# Designing a minibinder for pyridoxine/pyridoxamine 5'-phosphate oxidase

How can one small protein cover a greasy helical surface and also suit the charged side chains around it? That is the problem posed by this site on pyridoxine/pyridoxamine 5'-phosphate oxidase from Actinomycetes. Every structure here is predicted, and every outcome is inferred from those models without measurement.

Target sequence: MRVEYGSAEKDGSPDLDADWLADGWLALFRAWMADAERAGIAEPNAMVLATVAEGRPVSRSVLCKNADETGITFFTNYDSAKGLELAATPYAAVTFPWYLLGRQIHIRGPVSRVDRQVTKDYWSKRPRGSQLGAWASHQSRPIASRAALLEQLAEVTARFADSEQVPVPPNWGGYLIAPEVVEFWQGREDRVHNRIRVIGGQVERLQP

Starting binder: GYEDFDDDAVDELFKAAGDDDEELIEALKKLLKAIPDSNKKQKRDLLQVLFVMLKGSPFEDPFDYEGADEEFERFMAR

Structure prediction before any mutation:
């Protein structure tokens, strides 16, 4: 089934062009994120994260938690499969797949861990159930059943029952993906889609 | 509310999550019964983390669920 995309005449959406990115990628990224929220896209900050495992591509969806001039941030278990992959090959690519709006954003670049205080600040806002889950889960590791996971949850809830605040696990925290390459994709009904790439300070239109 | 953390609270949790895993439901019921009533905080925490796990994000980490505290408070207030 073909997706029907917009045009200035059909829905008033202007054509994406290089001059929208003259001041870098961040302003447009934020505008398109806000558009996705207003359009009712469930989890608009969800992005497909690609990593390298032994020279081969691997991917999964994670949630973008911050964006600024230095890049984008997500939080995870550093000992998960993605954490080990990033430790070995500290480079990642993400895609924000806003297909309802006929849009995509691609970001790729070097990956580093965020400052520990950034992790602690984010953690303090994380719901308690989410905090307990992060302690209980040995993310990516095999487990015999959902019932076996329940036993791990029981142990963690017993451990922290008397704690008003659950501490951040030492193996949990944020990764920053620096915006080495950022690409904006806008679908058009005539299939001459707009693609604009930002590398450093250089902005280029790409052929569809 | 669900202050007693009984079988009805578990049944309502799984109904709200659309999860019909009978083995897991029974395991949770047994676990909650084994926790002393004096440890209500642990029982509440266990329901809360399962609420997040069952209703959470469809992405890799189900515990990454921004609205969970407010939704859980509404669930418990019924």
């Amino acid at each position: 089934m073909r997706v029907e995309y917009g045009s200035a005449e059909k829905d008033g959406s202007p054509d994406l062009d290089a001059d929208w990115l003259a001041d870098g990628w961040l302003a447009l990224f934020r505008a398109w994120m806000a558009d996705a929220e207003r359009a009712g896209i469930a989890e608009p900050n969800a992005m497909v994260l690609a990593t390298v495992a032994e020279g081969r591509p691997v991917s999964r969806s994670v949630l973008c938690k911050n964006a600024d001039e230095t890049g984008i941030t997500f939080f995870t278990n550093y000992d998960s499969a993605k954490g080990l992959e990033l430790a070995a090959t500290p480079y990642a690519a993400v895609t924000f797949p806003w297909y309802l709006l006929g849009r995509q954003i691609h970001i790729r670049g070097p990956v580093s861990r965020v400052d520990r205080q950034v992790t602690k600040d984010y953690w303090s806002k994380r719901p308690r159930g989410s905090q307990l889950g992060a302690w209980a889960s040995h993310q990516s590791r095999p487990i015999a059943s959902r019932a076996a996971l329940l036993e791990q949850l029981a142990e963690v809830t017993a451990r922290f029952a008397d704690s008003e605040q659950v501490p951040v696990p030492p193996n949990w925290g944020g990764y920053l993906i620096a915006p080495e390459v950022v690409e904006f994709w806008q679908g058009r009904e005539d299939r001459v889609h707009n693609r604009i790439r930002v590398i450093g300070g250089q902005v280029e239109r790409l052929q569809p | 509310g669900y202050e007693d953390f009984d079988d009805d609270a578990v049944d309502e949790l799984f109904k709200a999550a659309g999860d019909d895993d009978e083995e897991l439901i029974e395991a949770l019921k047994k676990l909650l019964k084994a926790i002393p009533d004096s440890n209500k905080k642990q029982k509440r925490d266990l329901l809360q983390v399962l609420f997040v796990m069952l209703k959470g994000s469809p992405f890799e980490d189900p515990f990454d669920y921004e609205g969970a505290d407010e939704e859980f408070e509404r669930f418990m207030a019924r």

Each trial makes one or more swaps in the reference, the best binder so far.

## The helical face and the binder's long loop

What does V52S do in the binder's third helix? It comes out behind in the prediction. Valine rests against target Gly129, whereas serine only grazes Gly129 and Ser130. Glycine leaves the target's backbone exposed, and a branched, nonpolar side chain probably covers it better.

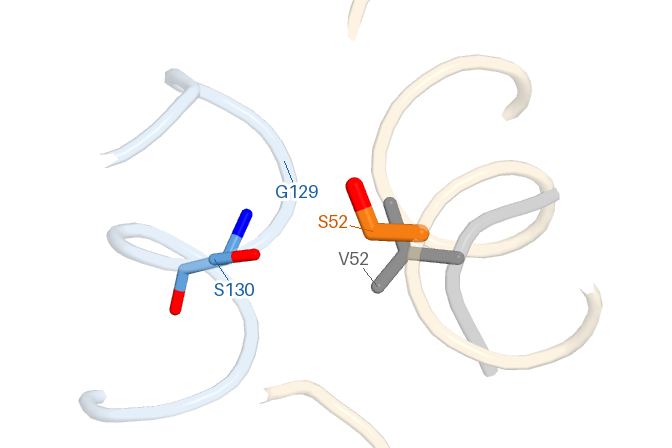
V52S beside target Gly129 and Ser130, with the old side chain gray, the new one orange and target residues blue. Each close-up shows one of several predicted models, with close polar atoms joined by dashes; the discussion ignores those that don't recur across predictions.

How does L24Y/D45Q/Y65H fare? The result is a predicted loss. Binder Tyr24 keeps leucine's contacts and adds target Ala147, while position 65 remains marginal. Binder Gln45 trades a salt bridge with target Arg128 for a hydrogen bond to the Ala161 backbone. The missing charge may matter, but this trial cannot separate the swaps.

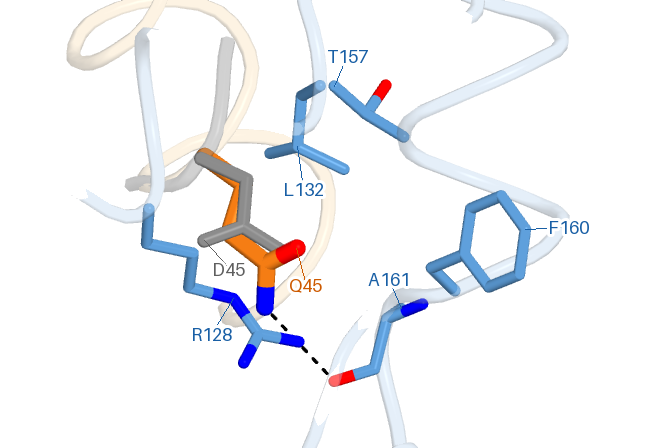
D45Q among target Arg128, Leu132, Thr157 and Ala161.

What happens with L24D/L50R/D64L? The modelled interface deteriorates sharply. Binder Asp24 pairs with target Arg146, but binder Asp19 and Asp21 lose their bridges to it, and the new Arg50 brings a like charge close. In the long loop, binder Leu64 gives up salt bridges to target Lys65 and Arg126. Disturbed charge pairing in both regions is a plausible cause.

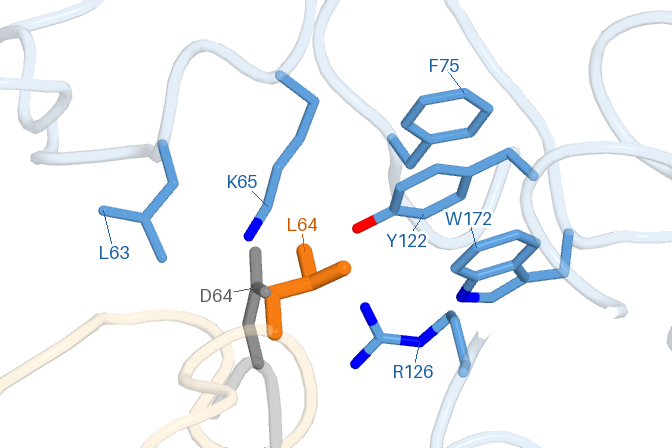
D64L near target Lys65, Phe75, Arg126 and Trp172.

And F63E, in that same loop? This swap is predicted to strengthen binding and enters the reference. Phenylalanine lies against target Gly133; glutamate extends along Ser130, Gly133 and Ala134, hydrogen-bonds to Ser137 and adds a backbone hydrogen bond to Arg126. A flexible chain with a polar tip seems to suit this serine-lined surface.

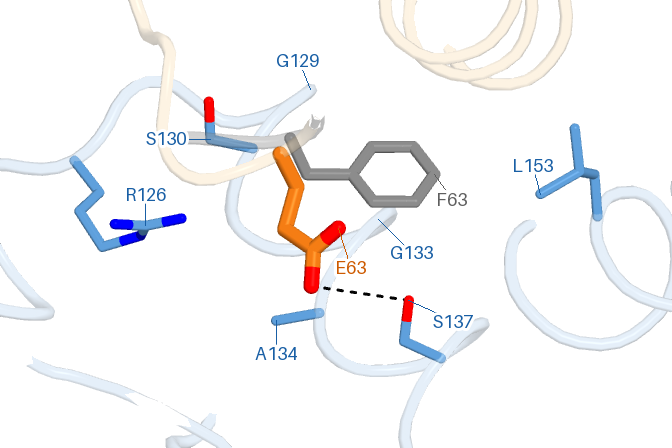
F63E beside target Arg126, Ser130, Gly133, Ala134 and Ser137.

## The basic patch and the third helix

Where does L54Y/D64L/E66G land? It falls far behind in the prediction. Binder Tyr54 stays at the fringe, while Leu64 exchanges a salt bridge with target Arg126 for aromatic neighbours. Binder Gly66 loses glutamate's hold on target Tyr122, Arg126 and Pro127. Taking both acids away from that arginine is probably costly.

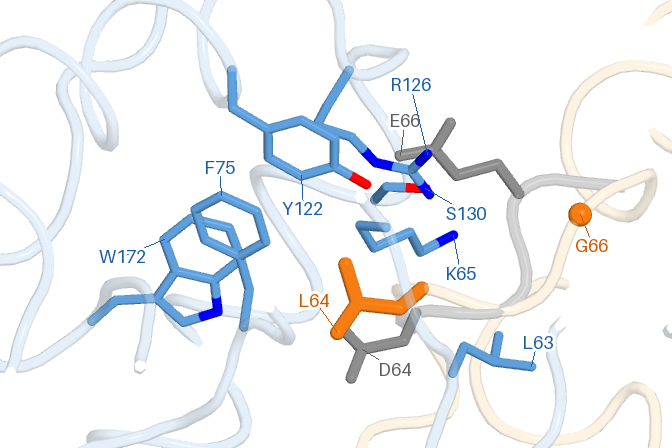
D64L/E66G near target Lys65, Tyr122, Arg126 and Trp172.

What follows from D45F/L54M/E66D? The predicted loss is large. In the reference, binder Asp45 and Glu66 pair with target Arg128 and Arg126 respectively, and binder Leu54 hardly participates. The variant cannot be placed reliably on the target, so its contacts offer no explanation.

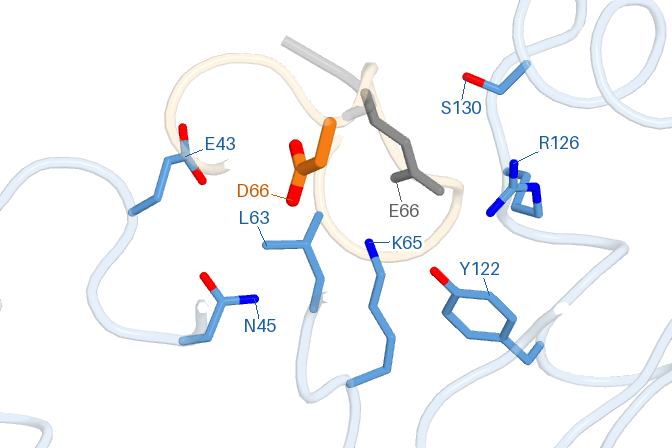
E66D near target Lys65, Tyr122 and Arg126, with the variant laid onto the earlier design's pose.

How does the third helix take M53F? The prediction is essentially unchanged, and the reference keeps methionine. Phenylalanine retains the contact with target Gly133 and also reaches Leu149 and Leu153, so extra nonpolar contact does not automatically bring a gain.

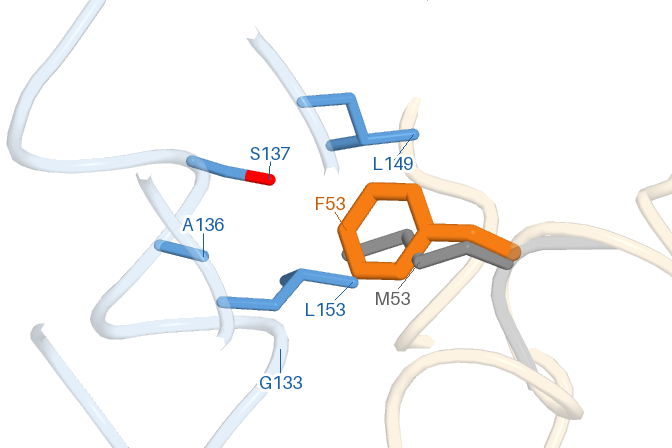
M53F beside target Gly133, Leu149 and Leu153.

What about E60W/D61H/D64W in the long loop? Together they are predicted to weaken binding greatly. The original acids pair with target Arg60, Lys82 and Arg126. Both tryptophans make only glancing contact, histidine turns to target Gln139, and binder Phe59 loses its seat on target Ala46, Ser61 and Leu63. Lost charge and added bulk may both dislodge the loop.

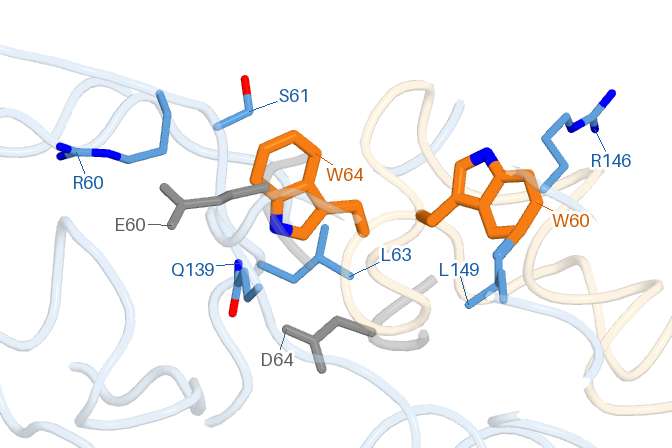
E60W/D64W near target Arg60, Ser61, Leu63 and Gln139, with the old binder laid onto the new pose.

## The rim and the central surface

How does L31K/Q48R/P58R compare? It comes out ahead in the prediction, and all three swaps are carried forward. Binder Lys31 leaves target Leu150 for a salt bridge with Glu151. Binder Arg48 adds contact with target Arg128, and binder Arg58 pairs with target Glu43 where proline scarcely reached the surface. Matching the target's acids likely helps, although no swap is isolated.

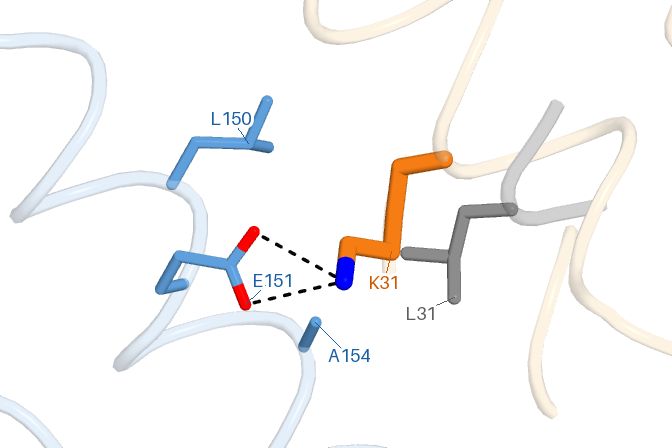
L31K beside target Leu150, Glu151 and Ala154.

What is the effect of M53F/E63G/Y65D? The modelled interface deteriorates. Binder Gly63 keeps its backbone hydrogen bonds but no longer covers target Ser130, Gly133 and Ala134. Binder Asp65 puts a negative charge beside target Glu43, which the reference's tyrosine hydrogen-bonds. Since M53F, which again broadens contact, was neutral earlier, the other two are the likelier causes.

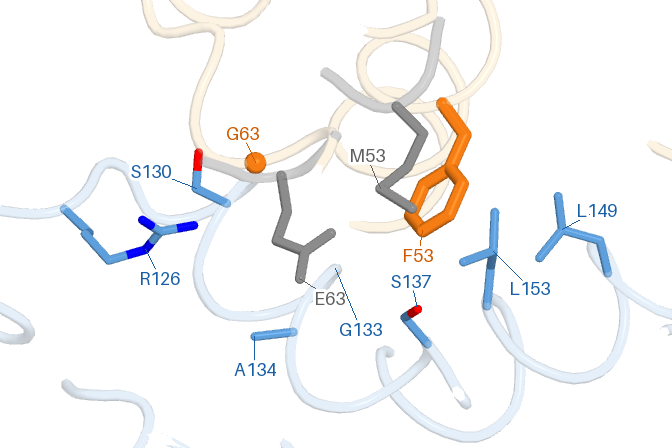
M53F/E63G among target Ser130, Gly133, Ala134, Leu149 and Leu153.

What does L54Y do alone? It brings a predicted loss. Leucine only brushes target Arg146, and tyrosine finds no lasting partner, so direct contacts explain little. The effect may be indirect: binder Asp19 loses its bridge to target Arg146, and binder Leu28 leaves target Leu150.

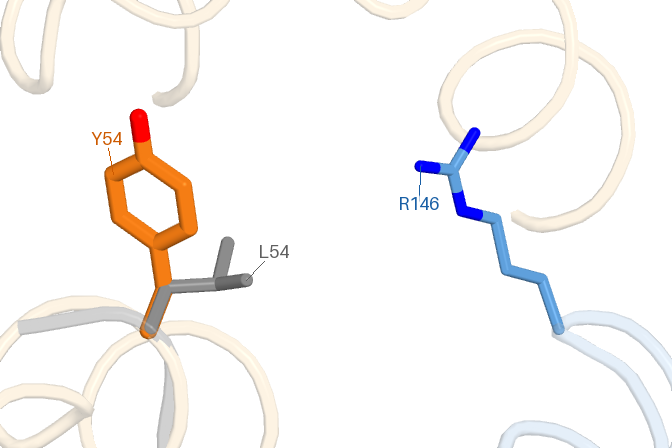
L54Y near target Arg146.

## The target's strands and neighbouring loop

How does F59T turn out? This loop swap is predicted to weaken binding. Phenylalanine spans target Glu43, Ala46, Ser61 and Leu63, while threonine covers just the strand from Ser61 to Leu63. Binder Arg58 and Glu60 also lose bridges to target Glu43 and Arg60, suggesting that the ring helps position its neighbours.

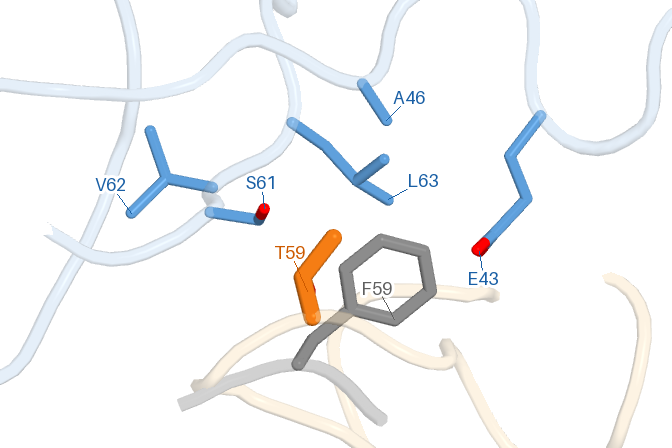
F59T against target Glu43, Ala46, Ser61, Val62 and Leu63.

And E66N, in the binder's fourth helix? It comes out far behind in the prediction. Asparagine still touches target Pro127 and hydrogen-bonds to Ser130, but forfeits salt bridges to target Lys65 and Arg126 and a hydrogen bond to Tyr122. This position appears to need glutamate's charge, its reach, or both.

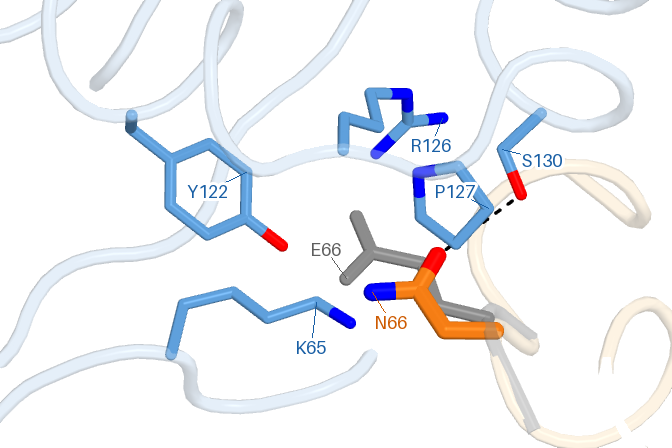
E66N among target Lys65, Tyr122, Arg126, Pro127 and Ser130.

What comes of E63D? The modelled interface deteriorates markedly. Aspartate has the same charge but is one carbon shorter. It leans on target Arg126 instead of lying along Ser130, Gly133 and Ala134, and the backbone hydrogen bond to Arg126 disappears. Glutamate's advantage therefore seems to depend on length and fit, beyond charge alone.

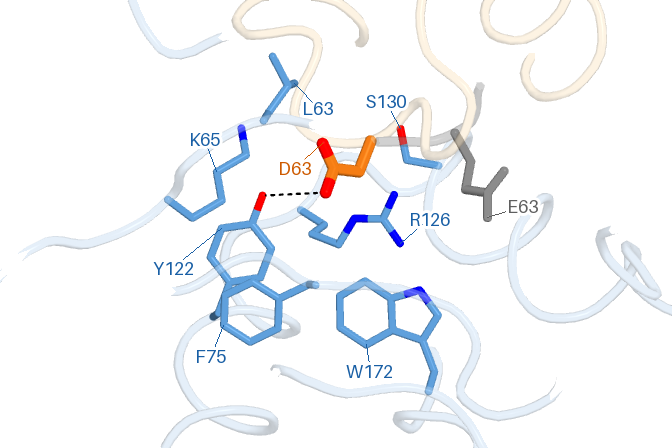
E63D near target Tyr122, Arg126 and Ser130.

## Around the target's helical arginines

How does the binder respond to D21Y/K41H/F59I? Binding is predicted to weaken substantially. Binder Tyr21 touches target Arg146 without aspartate's salt bridge, and binder Asp19 loses its bridge too. Binder His41 drops a hydrogen bond to the backbone of target Ser163, while binder Ile59 keeps only target Ser61 and Leu63. Any of these could contribute.

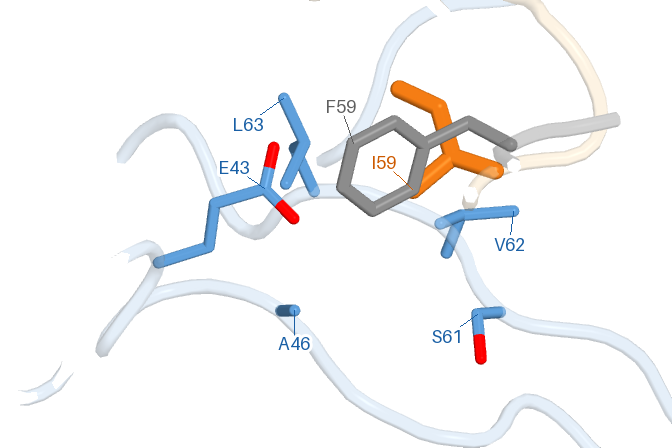
F59I near target Glu43, Ala46, Ser61 and Leu63.

What does K41R/D45S/L54F do to the third helix? It gives a large predicted loss, with no trustworthy placement from which to read new contacts. It removes the acid that pairs with target Arg128, but also alters binder Lys41 and Leu54, so the cause remains open.

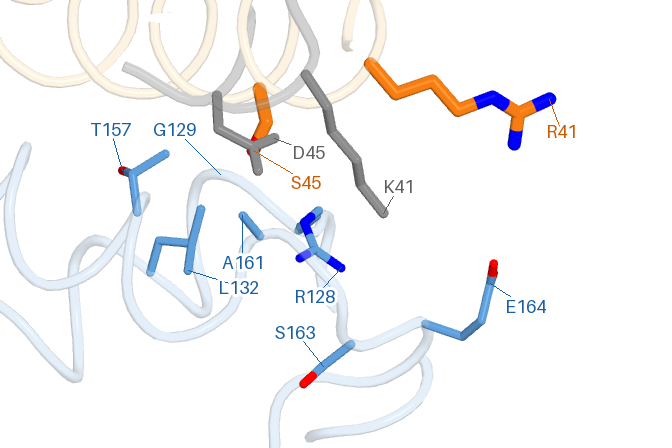
K41R/D45S near target Arg128, Leu132, Thr157 and Ser163.

Where does L24E, in the second helix, leave the design? It comes out behind in the prediction. Glutamate gains a salt bridge to target Arg146 but abandons Leu150, and binder Asp21 loses its own bridge to that arginine. The swap apparently just replaces one ion pair with another while sacrificing nonpolar contact.

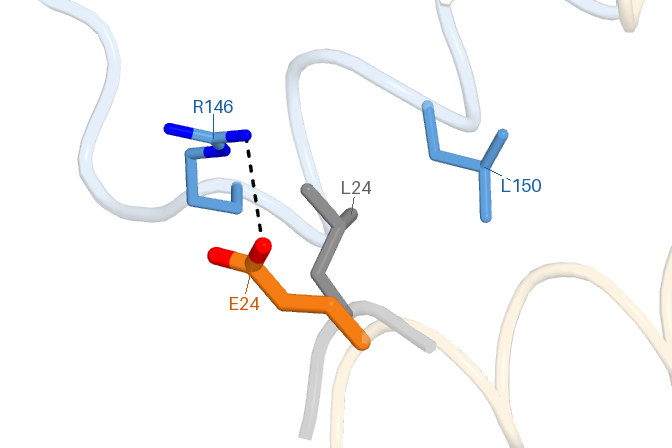
L24E beside target Arg146 and Leu150.

## The whole interface

The best design carries L31K/Q48R/P58R/F63E and comes out far ahead of the start in the prediction, with a confidently modelled interface.

Final binder: GYEDFDDDAVDELFKAAGDDDEELIEALKKKLKAIPDSNKKQKRDLLRVLFVMLKGSRFEDPEDYEGADEEFERFMAR

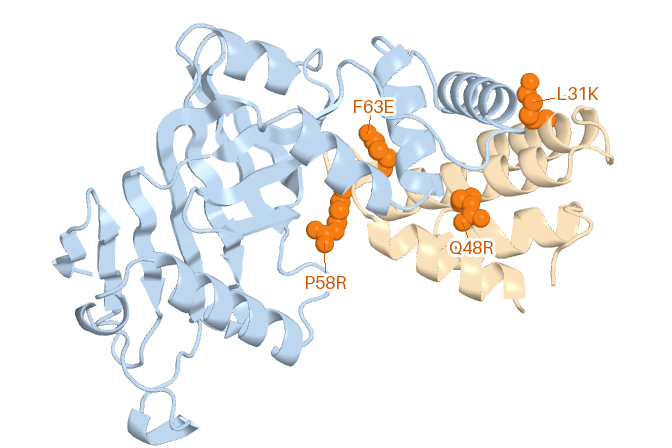
The final complex, with the target pale blue, the binder pale orange and side chains that differ from the start as orange spheres.

What does this target want from a binder? The predictions favor a nonpolar helical face, with binder Leu24, Leu28, Leu46, Val49 and Leu50 over the patch around target Leu150 and Leu153, and binder Val52 against target Gly129. On the target's strands, they favor the broad ring of binder Phe59.

Around these, they favor matched charges. Binder Glu66, beside target Lys65 and Arg126, has the clearest support, while binder Glu63 seems to matter for its length as well. The binder's acids at 19, 21, 45, 60, 61 and 64 meet basic residues, and its Lys31 and Arg58 meet acids, though that evidence comes from contacts and combined swaps.

The predictions argue against shortening the binder's glutamates at 63 and 66, replacing its loop acids with bulky nonpolar groups, putting tyrosine at 54, or trading nonpolar contact for another acid beside an arginine that already has partners.